# Nanobody mutations against a ribonuclease P protein

A phenylalanine on a beta strand, set among other aromatic residues and lysines, marks this site on the ribonuclease P protein component from Bacteroidota. The binder is a nanobody (VHH), numbered sequentially along its chain rather than by an antibody scheme. Every structure and outcome here is a model's prediction, not an experimental measurement.

Target sequence: MADNSGSPDLLFAQTFSKDEKLTSKKAISLLFKEGKSFFKYPYKLIYSVTPAESQLPKVLISIPKKNFKKAVDRNKLKRQTREIYRKNKFLFGQEEEKFIPNHLGFIYVGKEKEDFSVLERSIIKLLKMFISKSKK

Starting nanobody: QVQLVESGGGLVQAGGSLRLSCAASGSITNPDLMGWYRQAPGKQRDFLAVIQRDGQADYADSVKGRFTISRDNAKNTAYLQMNSLKVEDTAVYYCAAFTLLKGMQWYWGQGTQVTVSS

A model of the two together, with the target as the first chain:
């Protein structure tokens, strides 16, 4: 971005746009095959990093259909996951030297729908684990 | 067909130990996650422990420090070492395996009974 302090930083906007969604089948396959990961029940976080091409990660949220046959349950979990992520992605921008993944995947691995507070703690912990690793 | 076979359940006195094993076979080879859940009569199935292929593990708060999950990728097997068992640990224990690349799903065993007597 050529602009300076006059433009809002999208990490802090608490939004989640279409451009932040990881949709390429090739990119998703590569993320699953080659990505690094952290785990905090009920989520698995998978990520990849390339030289900084973007200020925002592209994000996949996956709720396995075979574990949650009702679409209403899957859609609720996806909405809750997106809400937590969009409100907390600012964590990537709190350091002077930003280390931002290019691709990010939140894979729900719980057998049951967990309470929102459990989901929230897991996602925040996973983001913090990523950021802590990146300082090395 | 995919099959998960649990073993090692049984009757044990409070304070005792048991080791559960779960062997995966069929189309599940070296699953991304292996884990354990339990279900007591009249209750929901509770998460206990899970382990990634690379050895990273996570535990429910209720069993941290008492239970240890491990896996042997060459044998396609996960283990749950259960120490300091309590009467409230009485349940059916289910093994689970998760595949990421082939349809992203959990597979479940039939369960093994663990009974802790006082």
């Amino acid at each position: 971005m050529a602009d300076n302090s006059g433009s809002p930083d999208l990490l802090f906007a608490q939004t989640f746009s279409k451009d932040e969604k990881l949709t390429s089948k090739k990119a998703i396959s590569l993320l699953f095959k080659e990505g690094k990961s952290f785990f905090k029940y009920p989520y698995k976080l998978i990520y990849s990093v390339t030289p900084a091409e973007s200020q925002l990660p592209k994000v996949l949220i996956s709720i396995p259909k075979k574990n949650f046959k009702k679409a209403v349950d899957r859609n609720k979990l996806k909405r809750q996951t997106r809400e937590i992520y969009r409100k907390n992605k600012f964590l990537f921008g709190q350091e002077e030297e930003k280390f931002i993944p290019n691709h990010l995947g939140f894979i729900y691995v719980g057998k049951e729908k967990e309470d929102f507070s459990v989901l929230e703690r897991s996602i925040i912990k996973l983001l913090k684990m990523f950021i802590s690793k990146s300082k090395k | 067909q995919v099959q998960l076979v649990e073993s090692g359940g049984g009757l044990v006195q409070a304070g005792g130990s048991l080791r559960l094993s779960c062997a995966a076979s069929g189309s599940i080879t070296n699953p991304d996650l292996m884990g354990w859940y339990r279900q007591a009569p009249g209750k929901q199935r509770d998460f206990l422990a899970v382990i990634q292929r690379d050895g990273q593990a996570d535990y429910a708060d209720s069993v941290k420090g008492r239970f240890t999950i491990s896996r042997d990728n060459a044998k396609n097997t996960a283990y749950l070492q259960m120490n300091s068992l309590k009467v409230e640990d009485t349940a059916v224990y289910y093994c689970a395996a998760f595949t990421l690349l082939k349809g992203m799903q959990w597979y479940w065993g039939q369960g093994t009974q663990v009974t802790v007597s006082s």

Initially, CDR2 lies along the target's S37 to Y41, and CDR3 covers a hydrophobic patch that includes the target's F32, I107 and V109. Each step mutates the running best and is compared with it.

## Step 1: positions 52 and 100

Q to R at position 52, with L to Q at position 100, is predicted to be deleterious. Binder Q52 hydrogen-bonds to the target's S37 and K44 and rests against F39, while binder L100 touches the target's F32 and I46. The variant has no reliable placement. A positive charge near K44 or a polar group in the hydrophobic patch could be responsible. The starting design is retained.

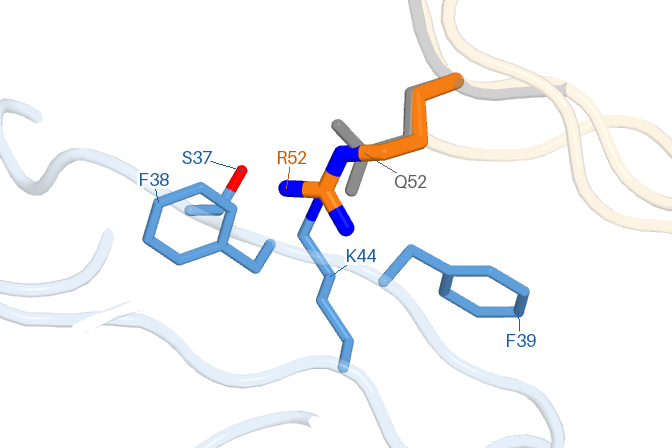
Q to R at position 52, overlaid on the earlier pose near S37, F38, F39 and K44, with the old side chain gray, the new one orange and target residues blue. The close-ups each come from a single predicted structure, whose polar contacts are dashed; a bond that most other predictions lack is treated as absent in the text.

## Step 2: position 100

L to Y at position 100 is predicted to destabilize the complex and is discarded. The leucine meets the target's F32 and I46, but with tyrosine the model finds no convincing pose. A rigid ring with a polar tip may fit this space poorly.

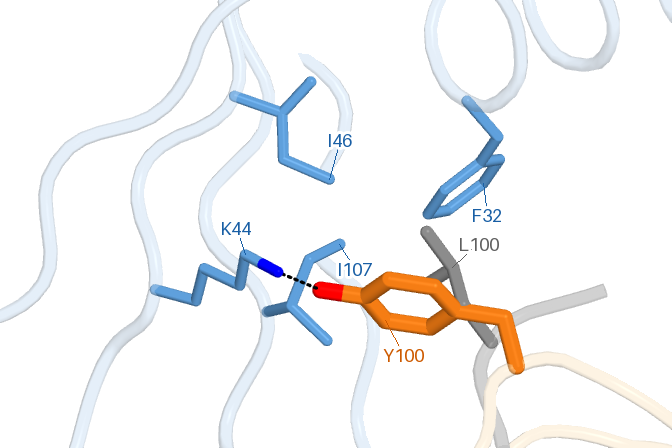
L to Y at position 100, with the target's F32, K44, I46 and I107.

## Step 3: positions 58 and 101

The pair D to R at position 58 and L to G at position 101 is predicted to be deleterious. Binder D58 forms a salt bridge with the target's K40, hydrogen-bonds to the Y41 backbone and touches F39. Binder L101 leans on the target's F32. Arginine would bring like charges together and glycine removes a hydrophobic side chain, so either may explain the uncertain docking. Neither is kept.

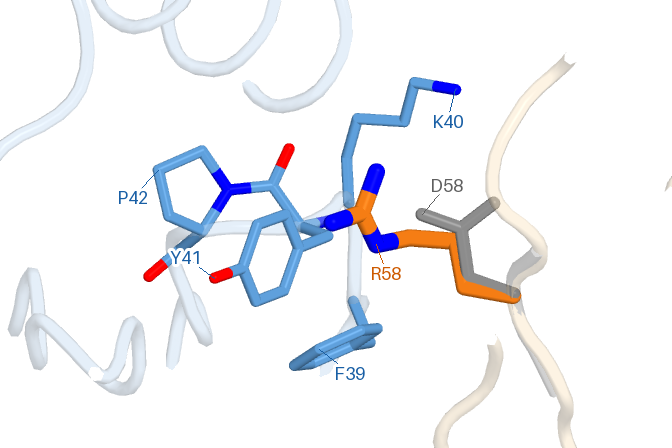
D to R at position 58, overlaid on the earlier pose near the target's F39, K40, Y41 and P42.

## Step 4: position 33

L to P at position 33 is predicted to be deleterious, leaving the running best unchanged. This CDR1 leucine spans the target's F39 and V109, and the variant cannot be placed reliably. Proline has less reach and constrains the backbone, which may disturb that packing.

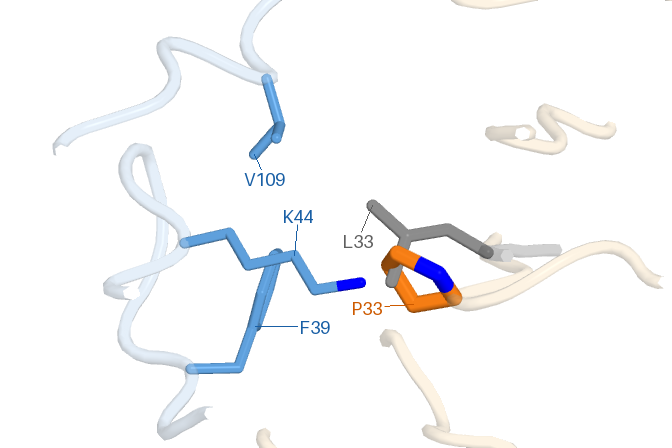
L to P at position 33, with the target's F39, K44 and V109.

## Step 5: position 58

With D to Y at position 58, the complex is predicted to be destabilized. No dependable pose emerges. Tyrosine could in principle lie against the target's F39, but it cannot form the salt bridge to K40 and may be too bulky to preserve the bond to the Y41 backbone. The aspartate stays.

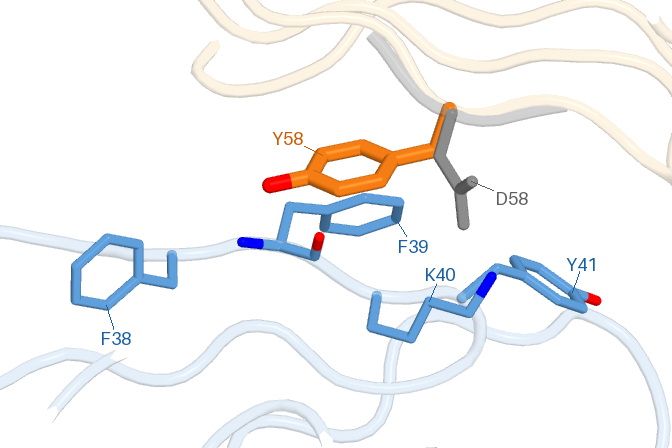
D to Y at position 58, overlaid on the earlier pose near the target's F38, F39, K40 and Y41.

## Step 6: positions 57 and 103

A to T at position 57 and G to D at position 103 are together predicted to be beneficial. Neither position holds a persistent target contact, before or after. Elsewhere, binder Q56 gains contact with the target's F38 and binder D58 packs against K40, while binder M104 leaves the target's S62. The effect may be indirect, through loop shape or added negative charge near a lysine-rich surface, but the contacts do not settle this. Both mutations enter the running best.

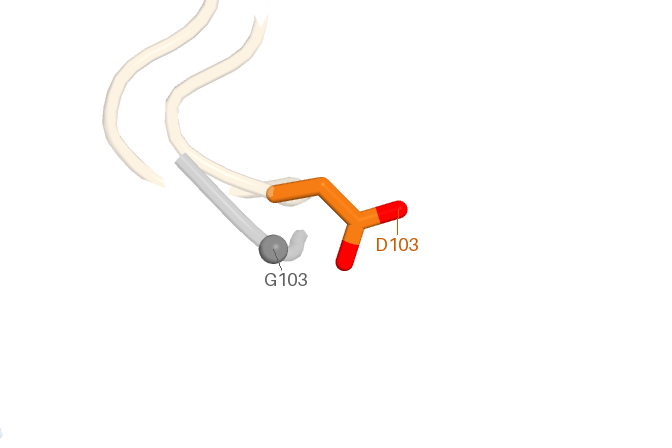
G to D at position 103, with no target residue near enough to draw.

## Step 7: positions 100 and 101

Combining L to S at position 100 with L to K at position 101 is predicted to be strongly deleterious. The leucines cover the target's F32, with L100 also reaching I46 and L101 reaching K33. The variant docks without confidence, plausibly because it loses hydrophobic cover and puts a lysine beside the target's K33. Both leucines are retained.

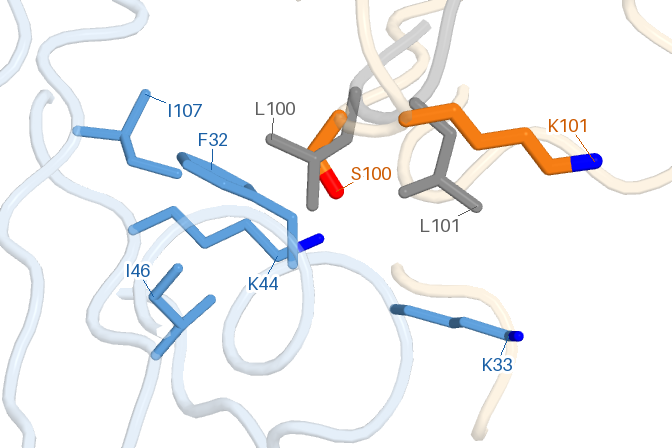
L to S at position 100 and L to K at position 101, with the target's F32, K33, K44, I46 and I107.

## Step 8: positions 32 and 33

D to E at position 32, with L to R at position 33, is predicted to destabilize the complex severely. Binder D32 has no lasting contact at this stage, whereas L33 sits against the target's F39 and V109. The variant's placement is unresolved. A charge between those nonpolar residues is a plausible cause, although the glutamate may contribute. The pair is dropped.

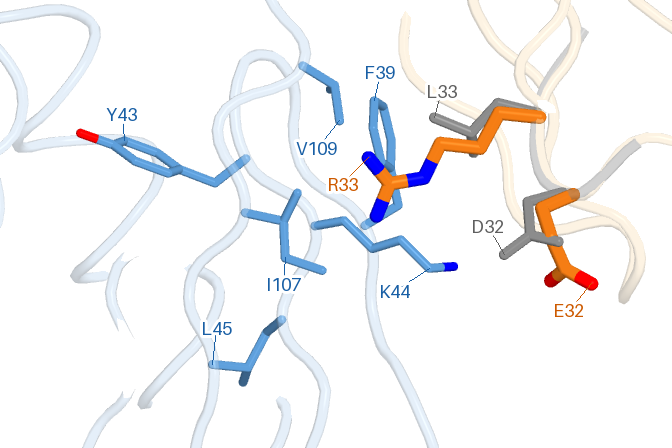
D to E at position 32 and L to R at position 33, overlaid on the earlier pose near the target's F39, Y43, K44, L45, I107 and V109.

## Step 9: positions 100 and 105

L to I at position 100 and Q to R at position 105 are jointly predicted to be deleterious. The pose shifts: binder I100 keeps the target's F32 but trades I46 for K44 and I107. Binder R105 still touches the target's K66, without the hydrogen bond that glutamine makes. Either altered branching or charge repulsion could account for the result, and neither mutation is adopted.

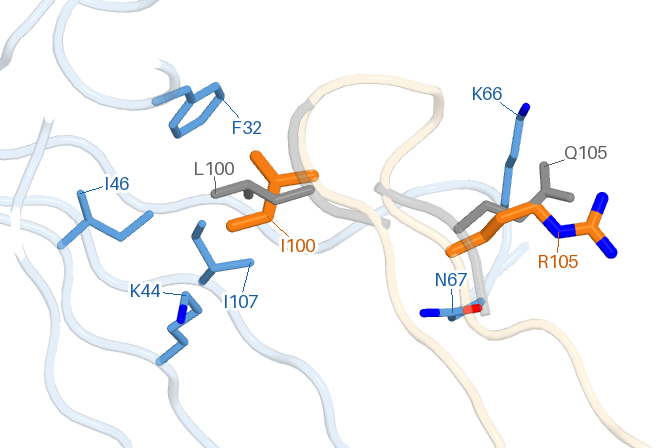
L to I at position 100 and Q to R at position 105, with the target's F32, K44, I46, K66, N67 and I107.

## Step 10: position 98

F to W at position 98 is predicted to stabilize the complex. In the running best, the phenylalanine touches only the target's V109. Tryptophan extends to K44 and I107 as well, although binder M104 loses its own contact with I107. The larger ring probably covers this largely nonpolar surface more fully, and it is carried forward.

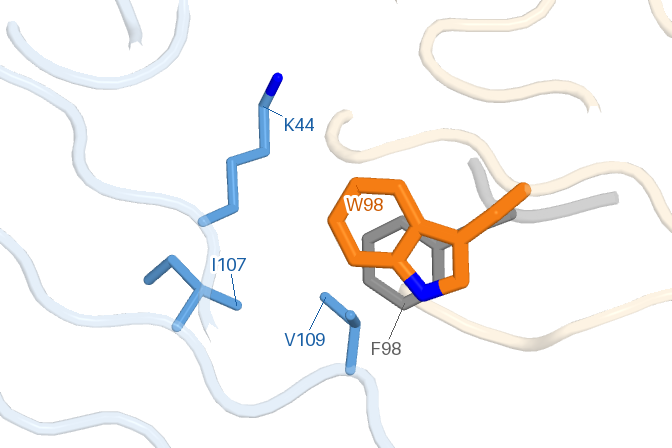
F to W at position 98, with the target's K44, I107 and V109.

## Step 11: positions 52 and 99

The combination of Q to L at position 52 and T to G at position 99 is predicted to be beneficial. Binder L52 keeps contact with the target's F39 but gives up the hydrogen bonds to S37 and K44. Position 99 has no stable contact in either form.

The surrounding interface rearranges. Binder D32 forms a salt bridge with the target's K44, and binder Q56 gains a hydrogen bond to the F39 backbone. Binder W98 exchanges the target's K44 and I107 for P64, and binder L100 leaves F32. Leucine may free K44 for the aspartate, and glycine may let CDR3 resettle, but their contributions cannot be separated. Both join the running best.

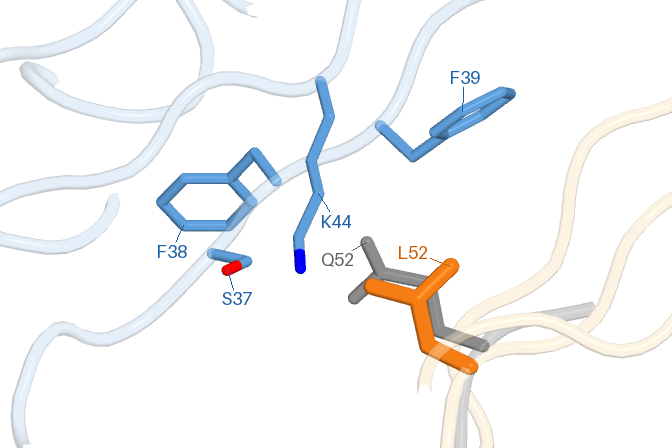
Q to L at position 52, with the target's S37, F38, F39 and K44.

## Step 12: position 98

W to F at position 98 is predicted to be strongly deleterious. Tryptophan now spans the target's P64, N67 and V109, whereas phenylalanine reaches only V109. Binder Q56 also loses its bond to the target's F39 backbone. Together with step 10, this suggests that the larger ring's reach matters in both arrangements, and W98 remains.

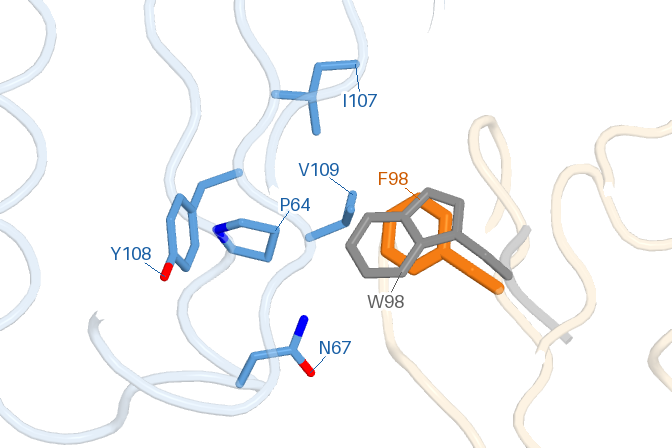
W to F at position 98, with the target's P64, N67, I107, Y108 and V109.

## Step 13: position 33

L to M at position 33 is predicted to be neutral. Both side chains rest against the target's F39, and the backbone of binder W106 gains a hydrogen bond to the target's N67 without a net benefit. Unlike proline or arginine, methionine is both flexible and nonpolar, which may explain its tolerance. The running best keeps leucine.

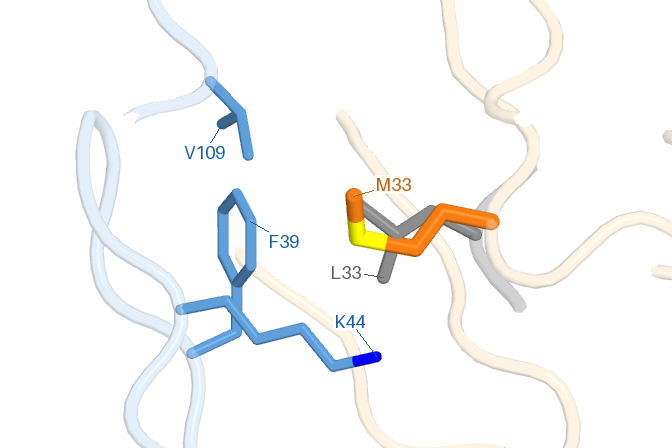
L to M at position 33, with the target's F39, K44 and V109.

## Step 14: positions 52 and 59

A large destabilization is predicted for L to Y at position 52 with Y to Q at position 59. Binder L52 lies against the target's F39, while binder Y59 only grazes K40. The variant yields no trustworthy pose. Tyrosine may crowd F39, or losing Y59 may unsettle CDR2. Neither mutation is carried forward.

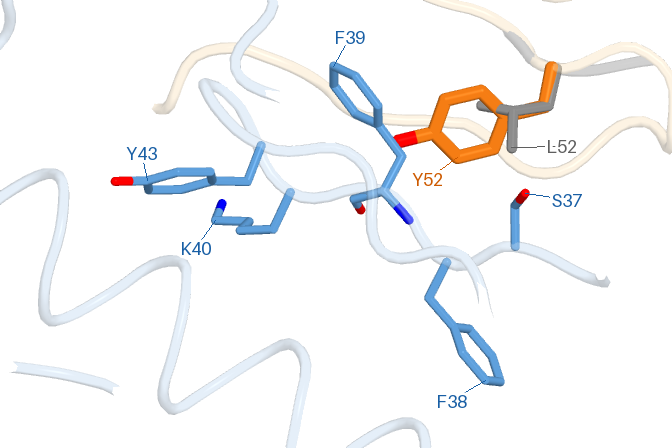
L to Y at position 52, overlaid on the earlier pose near the target's S37, F38, F39, K40 and Y43.

## Step 15: positions 32 and 58

D to G at position 32 and D to S at position 58 are together predicted to be strongly deleterious. Binder D32 pairs with the target's K44, and binder D58 pairs with K40 while bonding to the Y41 backbone. Removing both carboxylates probably explains why the model cannot settle on a placement, though the share of each is unknown. Both aspartates stay.

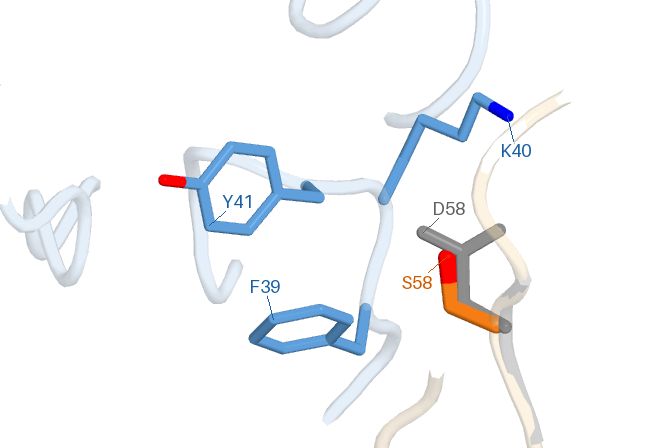
D to S at position 58, overlaid on the earlier pose near the target's F39, K40 and Y41.

## Step 16: position 32

D to W at position 32 is predicted to destabilize the complex sharply and is discarded. A bulky, uncharged ring replaces the salt-bridge partner of the target's K44, and the binding mode becomes uncertain. Lost charge pairing and crowding may both contribute.

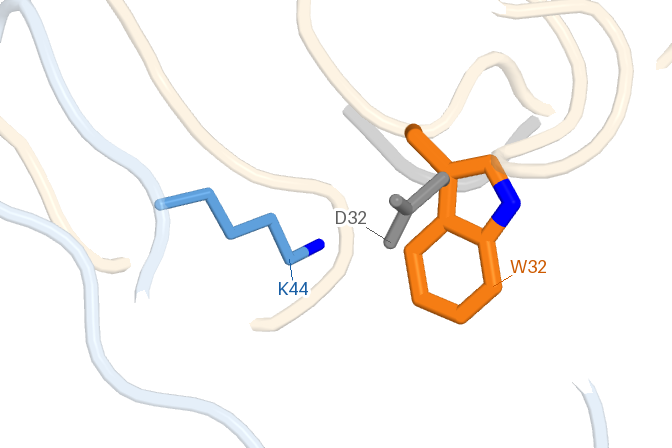
D to W at position 32, with the target's K44.

## Step 17: position 103

For D to Y at position 103, the predicted effect is neutral. The aspartate only brushes the target's K66, and tyrosine makes no consistent contact. Binder M104 regains the target's I107, and the backbone of binder W106 bonds to N67, with no overall gain. Negative charge therefore appears dispensable here. The running best is unchanged.

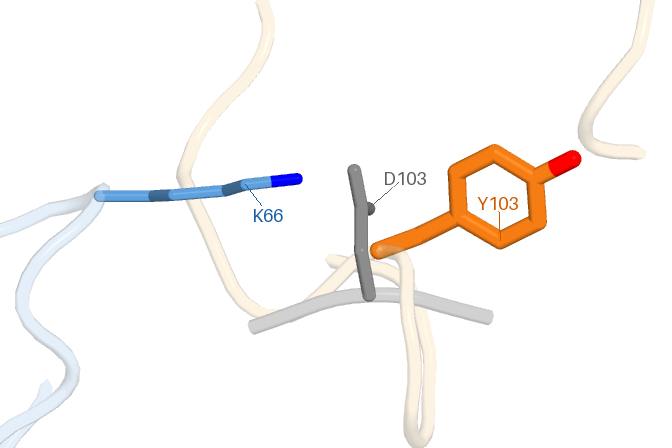
D to Y at position 103, with the target's K66.

## Final design

The best design overall comes from step 11. It carries Q to L at position 52, A to T at 57, F to W at 98, T to G at 99 and G to D at 103. Its interface is modelled with confidence, and the complex is predicted to be far more stable than the starting one.

Final nanobody: QVQLVESGGGLVQAGGSLRLSCAASGSITNPDLMGWYRQAPGKQRDFLAVILRDGQTDYADSVKGRFTISRDNAKNTAYLQMNSLKVEDTAVYYCAAWGLLKDMQWYWGQGTQVTVSS

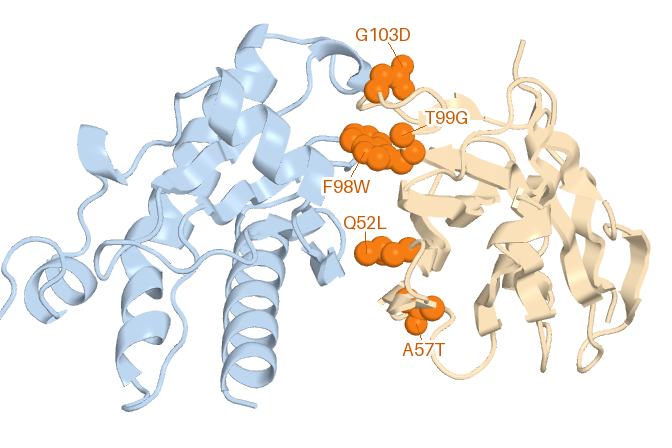
The final complex, with the target pale blue, the binder pale orange and side chains that differ from the start as orange spheres.

## What the target wants

The predictions favor nonpolar cover for the target's F39, supplied by binder L33, V50 and L52, with methionine tolerated at 33. They also favor aspartates at binder positions 32 and 58, facing the target's K44 and K40. Binder Q56 and D58 add hydrogen bonds to the target backbone between S37 and Y41.

In CDR3, the clearest preference is tryptophan over phenylalanine at position 98, reaching the target's P64, N67 and V109. Binder M104 covers the target's F32 and P64, Q105 meets K66 and N67, and W106 engages V109, although 104 and 106 are never varied. Position 103 accepts aspartate or tyrosine.

The predictions disfavor proline at binder position 33, tryptophan at 32, and tyrosine at 58 or 100, though position 100 is tested only before CDR3 rearranges. Every variant that adds arginine or lysine near this lysine-rich site also fares worse. Each of those includes a second mutation, so avoiding positive charge remains a reasonable inference rather than an isolated result.